Q: How can a nanobody hold a site that mixes exposed strand backbone, charged side chains and a greasy loop? The target is a YacL family protein from Vibrio, possibly just one domain of it.

Target sequence: MEYEFTRNIFLGEYYVRCEMGYEVVARWLQEEIATSSDKIEQINEIISQSKSNPTKTFQYLGQEISVVFEDGEVLIRENCTGQPLELEEDFSIYESESESSCGLVDFESFLASWSEFIR

Starting nanobody: QVQLVESGGGLVQPGGSLRLSCAASGSDFRFYDLGWYRQAPGKQRELVAHILASGRTIYADSVKGRFTISRDNAKNTVYLQMNSLKPEDTAVYYCNENVDRYSSSTGRRTNSYDSWGQGTQVTVSS

Co-folded model of the target and the binder:
């Protein structure tokens, strides 16, 4: 997974871009985590727990996007909650655009790079 | 990496107008914040105007009401419309992103403030 971080030096605003197929990962980092040191630390703790217990499932629940850790993989997906499941949205992105997965090592590097960038 | 080329400078009388163009290359232009800066001989480079990807604009006090920054994402271009020009507006004008950037593909952190183009000369002769 390739990515790019930018900061507007004048205003201090941040942008996250990921390669095609990982748009939900970029949105998650930019919109759910942003520069929150508390959230970054919580996720780092989950990563540590997942390494120690690779067959156990761990989650980080966001408002619109959540992360699932299992078997050395990380699944980032939109929350499809709200109305009862009878509602089929016509403006939702493809399932491949509403979720992405990457290796735990790559995800850890992604988050570490972000933590360093915003410092 | 975005490449930026300034143009549109020239010689103009006081009270005249010029329009500067900053042509950018790259598929992600609409995500870039871009600004105009100027440097007169013997002076430090200063901010003139900045336009964010959102369209929000910022102006130096010395140019408010006289200069207008705008962007055209279809043409990958940022404009500086300069009206009511004064001799003190004489400078080389530069376009720059003014961003701090990290790319995973290079593993490098770069600051666009470290690299400037040739600029475009604006001369307002009394």
């Amino acid at each position: 997974m390739e990515y790019e971080f930018t900061r507007n030096i004048f205003l201090g605003e941040y942008y996250v871009r990921c390669e095609m197929g990982y748009e939900v990962v970029a949105r998650w980092l930019q919109e759910e985590i942003a520069t929150s040191s508390d959230k970054i630390e919580q996720i780092n703790e989950i990563i540590s727990q997942s390494k120690s217990n690779p067959t156990k499932t761990f989650q980080y629940l966001g408002q619109e996007i959540s992360v699932v850790f299992e078997d050395g993989e990380v699944l980032i997906r939109e929350n499809c909650t709200g109305q009862p499941l009878e509602l089929e949205e016509d403006f939702s992105i493809y399932e491949s655009e509403s979720e992405s997965s990457c290796g735990l090592v790559d995800f850890e590097s992604f988050l570490a790079s972000w933590s360093e960038f915003i410092r | 990496q975005v490449q930026l080329v300034e143009s549109g400078g020239g010689l103009v009388q006081p009270g005249g107008s010029l329009r500067l163009s900053c042509a950018a290359s790259g598929s992600d232009f609409r995500f870039y914040d871009l600004g105009w800066y100027r440097q007169a001989p013997g002076k430090q480079r200063e901010l003139v105007a900045h336009i964010l990807a959102s369209g929000r604009t910022i102006y130096a006090d010395s140019v408010k009401g006289r200069f207008t920054i705008s962007r055209d994402n279809a043409k990958n271009t940022v404009y500086l419309q300069m009206n009511s020009l004064k001799p003190e507006d004489t400078a080389v004008y530069y376009c720059n992103e003014n961003v701090d950037r990290y790319s995973s593909s290079t593993g490098r952190r770069t600051n666009s403030y470290d690299s400037w183009g040739q600029g475009t000369q604006v001369t307002v002769s009394s």

A: It has to satisfy polar groups while covering hydrophobic ones. At the start, its CDR3 loop runs along the target strand from Tyr3 to Arg7, while CDR2 and the framework meet the target's Phe10 and Leu11. All structures and outcomes here are predictions from a structural model, plausible but untested. Numbering is sequential along each chain, and each mutant is compared with the baseline, the best design so far.

Q: CDR3's Ser105 only grazes the target's Glu2. What does arginine in its place do to affinity?

A: It is predicted to leave affinity alone, so the baseline stands. Arginine rests against that glutamate but forms no salt bridge, despite the opposite charges.

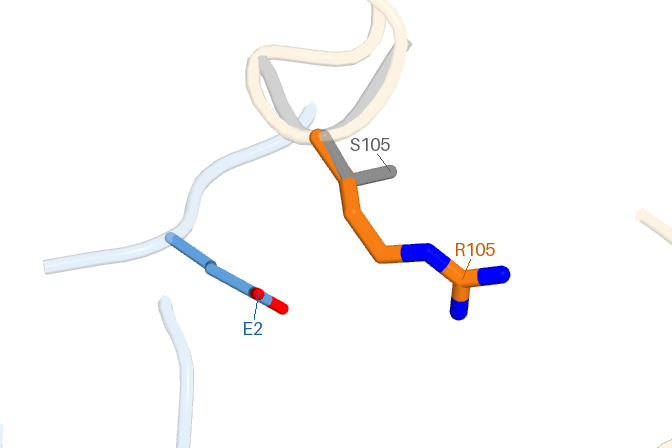
Arginine in place of Ser105 near target Glu2, with the old side chain gray, the new one orange and target residues blue. Throughout, dashed lines are the polar contacts of just the one model drawn; the description keeps to bonds found in a majority of the models.

Q: The binder's Ser104 packs against target Tyr3 and hydrogen-bonds to its backbone. What is the expected outcome of arginine in place of Ser104?

A: Likely comparable binding, and the baseline stays. Arginine gives up the side-chain hydrogen bond but keeps the one between backbones, and touches target Glu2 and Tyr3. The backbone may matter more than the side chain here.

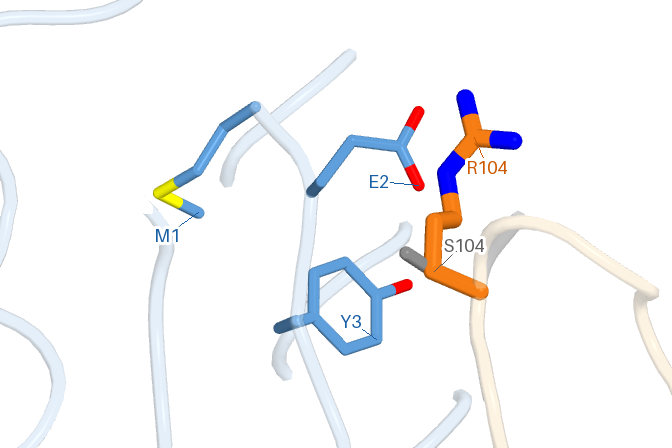
Arginine in place of Ser104, with target Met1, Glu2 and Tyr3.

Q: Assume methionine in place of CDR1's Phe31, which brushes target Arg17. Is binding predicted to drop?

A: No, it stays level, and the substitution is not kept. Methionine makes no lasting contact, but there is little to lose.

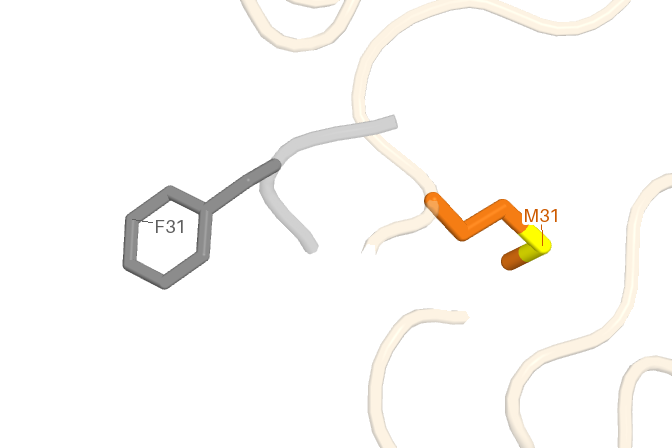
Methionine in place of Phe31, with the old binder overlaid on the new pose.

Q: In CDR3, Val99 lies against target Arg7. Asp100 makes a backbone hydrogen bond and a salt bridge with that arginine, and touches target Ile9 and Phe117. Gain, loss or no change from aspartate in place of Val99 plus glutamate in place of Asp100?

A: A predicted gain, and both enter the baseline. Asp99 packs against target Thr6, while Glu100 keeps both bonds to Arg7 but loses the other packing. The binder's His50 and Tyr113 pick up target Leu11 and Ile9, respectively. Extra negative charge near the arginine, or glutamate's longer reach, may help, but neither substitution can be credited alone.

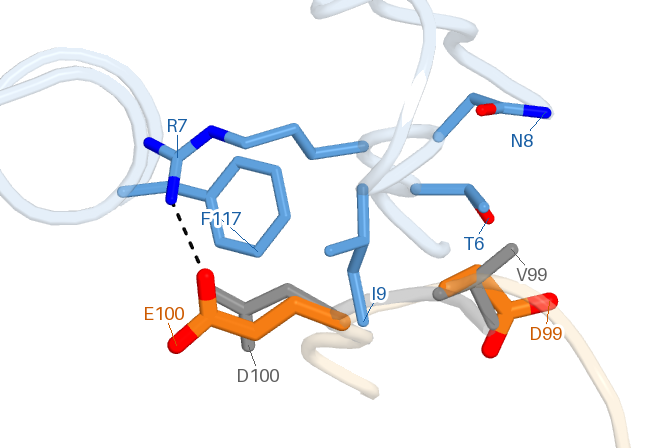
Aspartate in place of Val99 and glutamate in place of Asp100, with target Thr6, Arg7, Asn8, Ile9 and Phe117.

Q: CDR1's Asp28 forms a salt bridge with target Arg17. Does isoleucine in its place make a weaker binder?

A: No, predicted binding is unchanged, and the baseline keeps aspartate. Isoleucine has no stable contact, so the bridge seems to contribute little, perhaps because water competes for both charges.

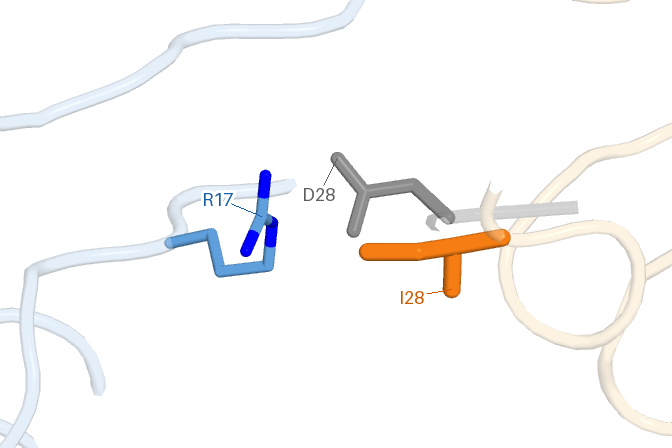
Isoleucine in place of Asp28, with target Arg17.

Q: CDR3's Asn98 makes a backbone hydrogen bond with target Ile9. Is valine in its place expected to increase affinity?

A: Yes, an increase is expected, and valine joins the baseline. It preserves that bond and adds packing against target Phe10. A compact, nonpolar side chain probably suits the ring better than an amide, and valine favors strand geometry. The binder's Arg101 gains contact with target Thr6 as Asp99 loses it, and His50 leaves target Leu11.

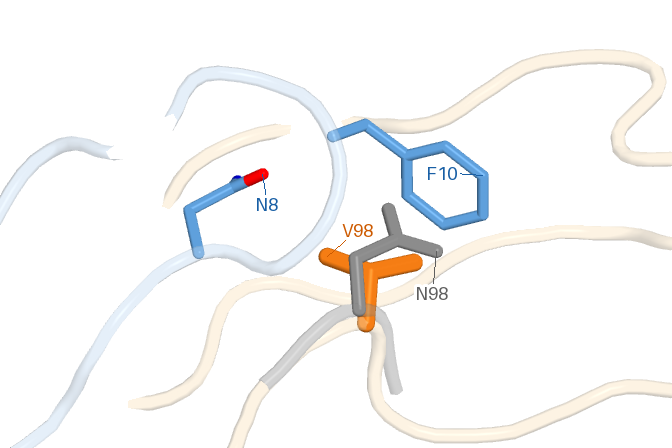
Valine in place of Asn98, with target Asn8 and Phe10.

Q: CDR1's Tyr32 lightly touches target Glu4, and the binder's Asp99 now just skims target Arg7, Asn8 and Ile9. What does leucine in place of Tyr32, with valine in place of Asp99, do to affinity?

A: The pair is predicted to reduce it and is dropped. Leu32 makes no firm contact, while Val99 packs against target Thr6 and Arg7. The binder's Tyr37 and Val98 both lose target Phe10. That could explain the decline, though either substitution might be responsible.

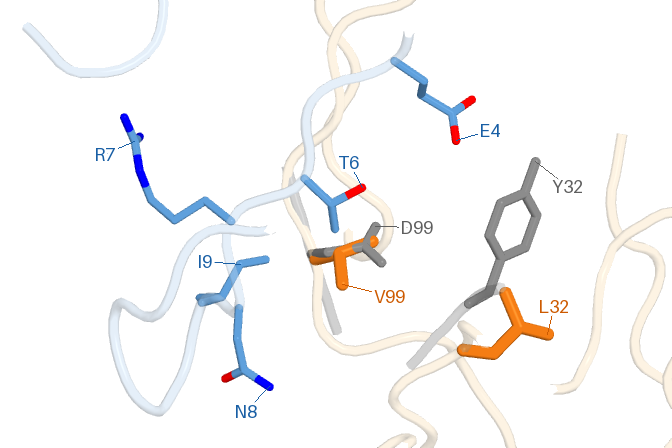
Leucine in place of Tyr32 and valine in place of Asp99, with target Glu4, Thr6, Arg7, Asn8 and Ile9.

Q: CDR3's Arg109 packs against target Phe117 and hydrogen-bonds to the backbone of that residue and of Glu116. What is expected from leucine in place of Arg109, plus glutamate in place of the lightly engaged Asp99?

A: Binding is likely impaired, so neither is kept. Leu109 retains the packing without the hydrogen bonds. Glu99 hydrogen-bonds to target Thr6 and packs against it and Arg7. The lost bonds or the longer acid could be at fault; this mutant cannot separate them.

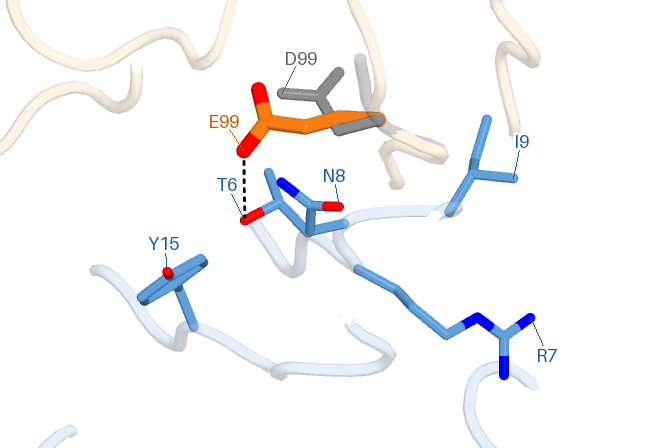
Glutamate in place of Asp99, with target Thr6, Arg7, Asn8, Ile9 and Tyr15.

Q: The binder's Tyr113, in CDR3, lies against target Ile9 and Phe10. Assume leucine in its place. Is binding predicted to drop?

A: No, it is predicted to rise, and leucine enters the baseline. Of those two residues it touches only Ile9, but the binder's Tyr32 now hydrogen-bonds to target Glu4 and packs against it and Thr6. The smaller side chain may let the loops settle more closely.

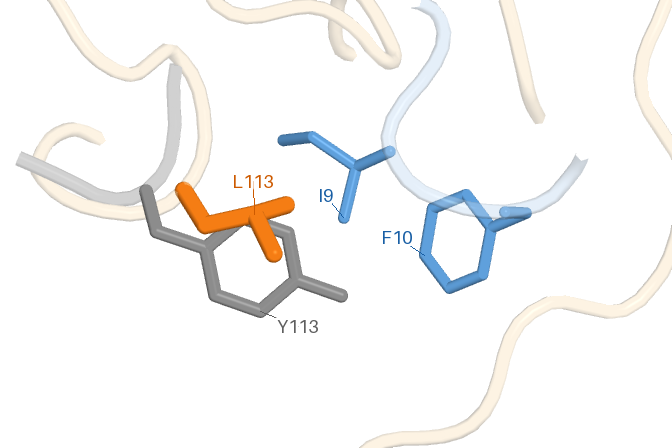
Leucine in place of Tyr113, with target Ile9 and Phe10.

Q: The binder's Phe31 now packs against target Arg17, and CDR2's His50 against target Leu11. Gain, loss or no change from tryptophan in place of Phe31 and valine in place of His50?

A: A large predicted loss, and both are discarded. Tryptophan still meets Arg17, but valine has no sustained contact, and the binder's Tyr32 loses target Glu4 and Thr6. The larger ring may disturb CDR1, or valine may leave a gap; the two effects are entangled.

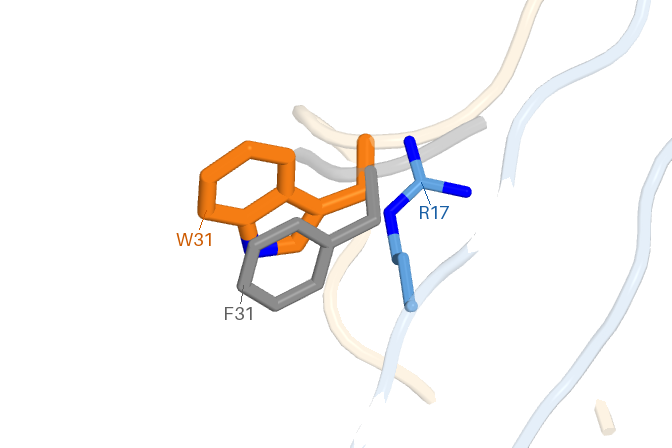
Tryptophan in place of Phe31, with target Arg17.

Q: The binder's Val98 bonds to the backbone of target Ile9 and touches Phe10. Does leucine in its place make a weaker binder?

A: Yes, weaker by prediction, so valine stays. Leucine keeps both contacts, but the binder's Glu100 loses its packing against target Ile9. Being hydrophobic is apparently not enough, and the longer side chain may fit less well.

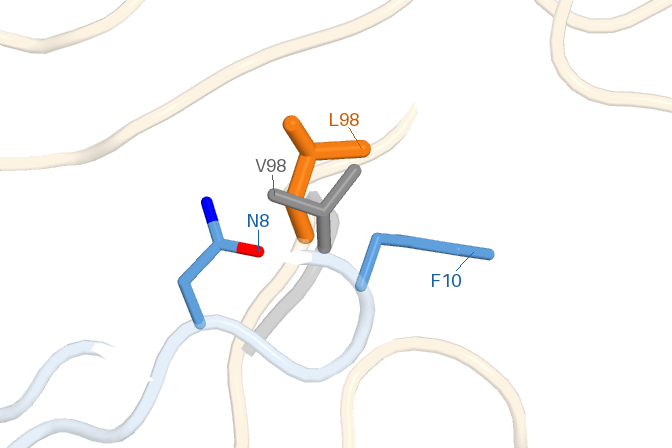
Leucine in place of Val98, with target Asn8 and Phe10.

Q: With the same contacts at stake, is restoring asparagine in place of Val98 expected to increase affinity?

A: No, a large decrease is expected, and valine remains. Asparagine also keeps the backbone bond and touches target Phe10, so contacts alone do not explain this. Burying a polar amide beside the ring is plausibly costly, consistent with valine's earlier gain.

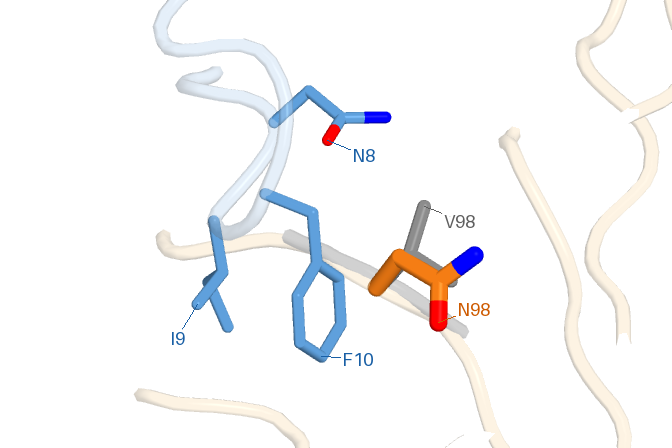
Asparagine in place of Val98, with target Asn8, Ile9 and Phe10.

Q: CDR1's Asp33 hydrogen-bonds to target Asn8. What does tyrosine in its place do to affinity?

A: It is predicted to reduce affinity and is set aside. The ring packs against target Thr6 and Asn8, but the hydrogen bond disappears, and the neighboring Tyr32 loses target Glu4. Bulk seems a poor trade for these polar contacts.

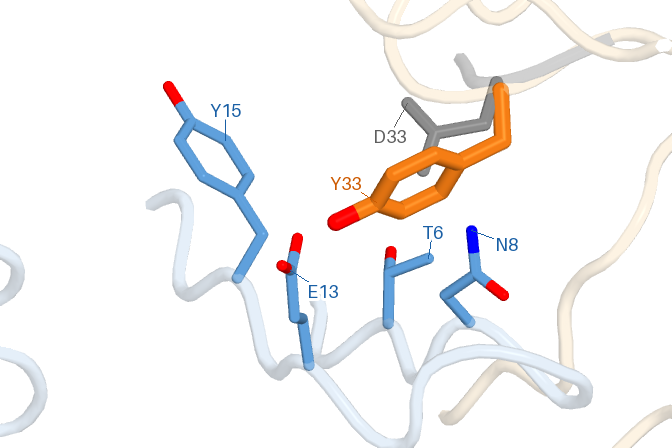
Tyrosine in place of Asp33, with target Thr6, Asn8, Glu13 and Tyr15.

Q: CDR3's Arg108 has no consistent contact with the target. What is the expected outcome of glutamate in its place?

A: Likely comparable binding, leaving the baseline as it is. Glutamate also makes no contact, which probably explains why reversing the charge matters so little.

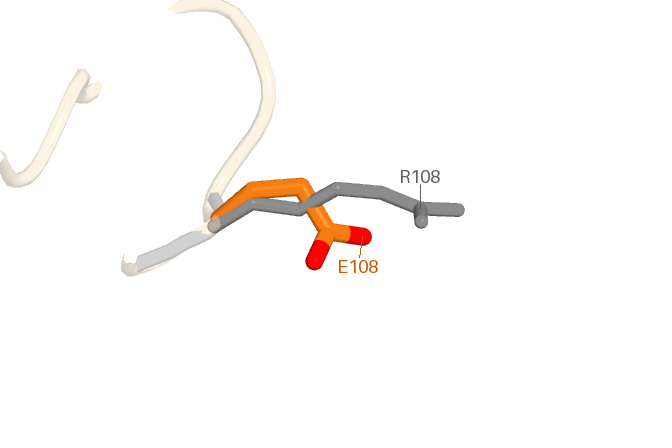
Glutamate in place of Arg108, with no target residue close enough to draw.

Q: The binder's Arg109 packs against target Phe117 and bonds to its backbone, but sits near the like-charged target Arg7. Assume isoleucine in its place. Is binding predicted to drop?

A: No, it is predicted to stay level, and arginine is retained. Isoleucine keeps the packing, and relief from repulsion may offset the lost hydrogen bond. This casts some suspicion on Glu99 in the earlier pair, though that involved leucine and a different baseline.

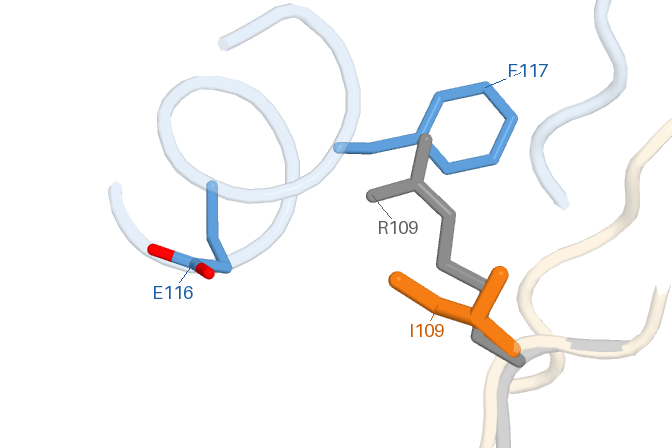
Isoleucine in place of Arg109, with target Glu116 and Phe117.

Q: The binder's Ser104 now hydrogen-bonds to target Glu2, besides its packing and backbone bonds with Tyr3. Gain, loss or no change from proline in its place?

A: A large predicted loss, so serine stays. Proline touches target Tyr3, Phe5 and Ser113 but makes none of those bonds, and the binder's Tyr102 loses its packing against the same three residues. Unlike the tolerated arginine, proline lacks a backbone NH and restricts the chain, which probably disrupts the strand pairing.

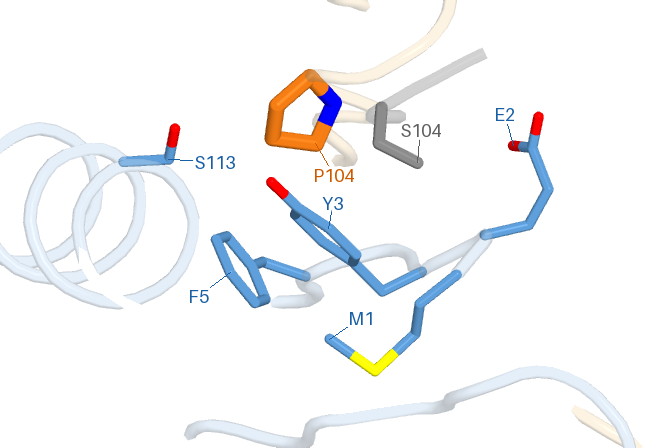
Proline in place of Ser104, with target Met1, Glu2, Tyr3, Phe5 and Ser113.

Q: Which design is best overall?

A: The one carrying valine in place of Asn98, aspartate in place of Val99, glutamate in place of Asp100 and leucine in place of Tyr113. It is predicted to bind far better than the start, with a confidently modelled interface.

Final sequence: QVQLVESGGGLVQPGGSLRLSCAASGSDFRFYDLGWYRQAPGKQRELVAHILASGRTIYADSVKGRFTISRDNAKNTVYLQMNSLKPEDTAVYYCNEVDERYSSSTGRRTNSLDSWGQGTQVTVSS

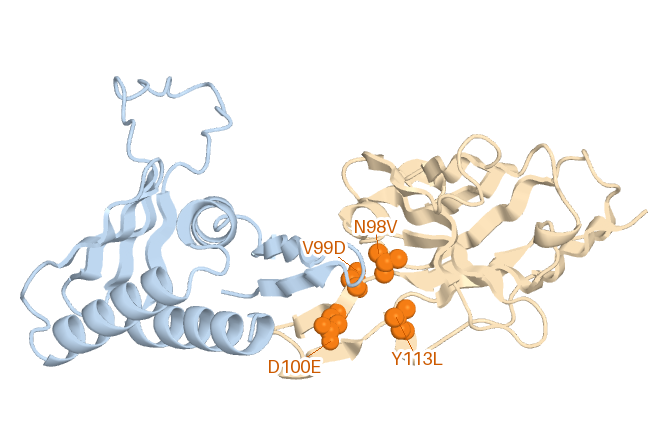
The whole final complex, with the target pale blue, the binder pale orange and the changed side chains as orange spheres.

Q: What does this target want from a binder?

A: The predictions favor a CDR3 whose backbone at positions 98, 100, 102 and 104 pairs with target Ile9, Arg7, Phe5 and Tyr3, respectively. They favor compact valine at 98 against target Phe10, and leucine over tyrosine at 113 beside target Ile9. Aspartate at 99 and glutamate at 100 are supported as a pair, the latter bridging to target Arg7. The binder's Tyr102, never varied, covers target Tyr3, Phe5, Ser113 and Phe117.

Outside CDR3, they favor keeping Asp33 for its hydrogen bond to target Asn8 and, less certainly, Tyr32 by target Glu4 and His50 by target Leu11. Binder positions 28, 105, 108 and 109 each tolerate a change of charge. The predictions argue against proline at 104, asparagine or leucine at 98, and a bulky ring at 33.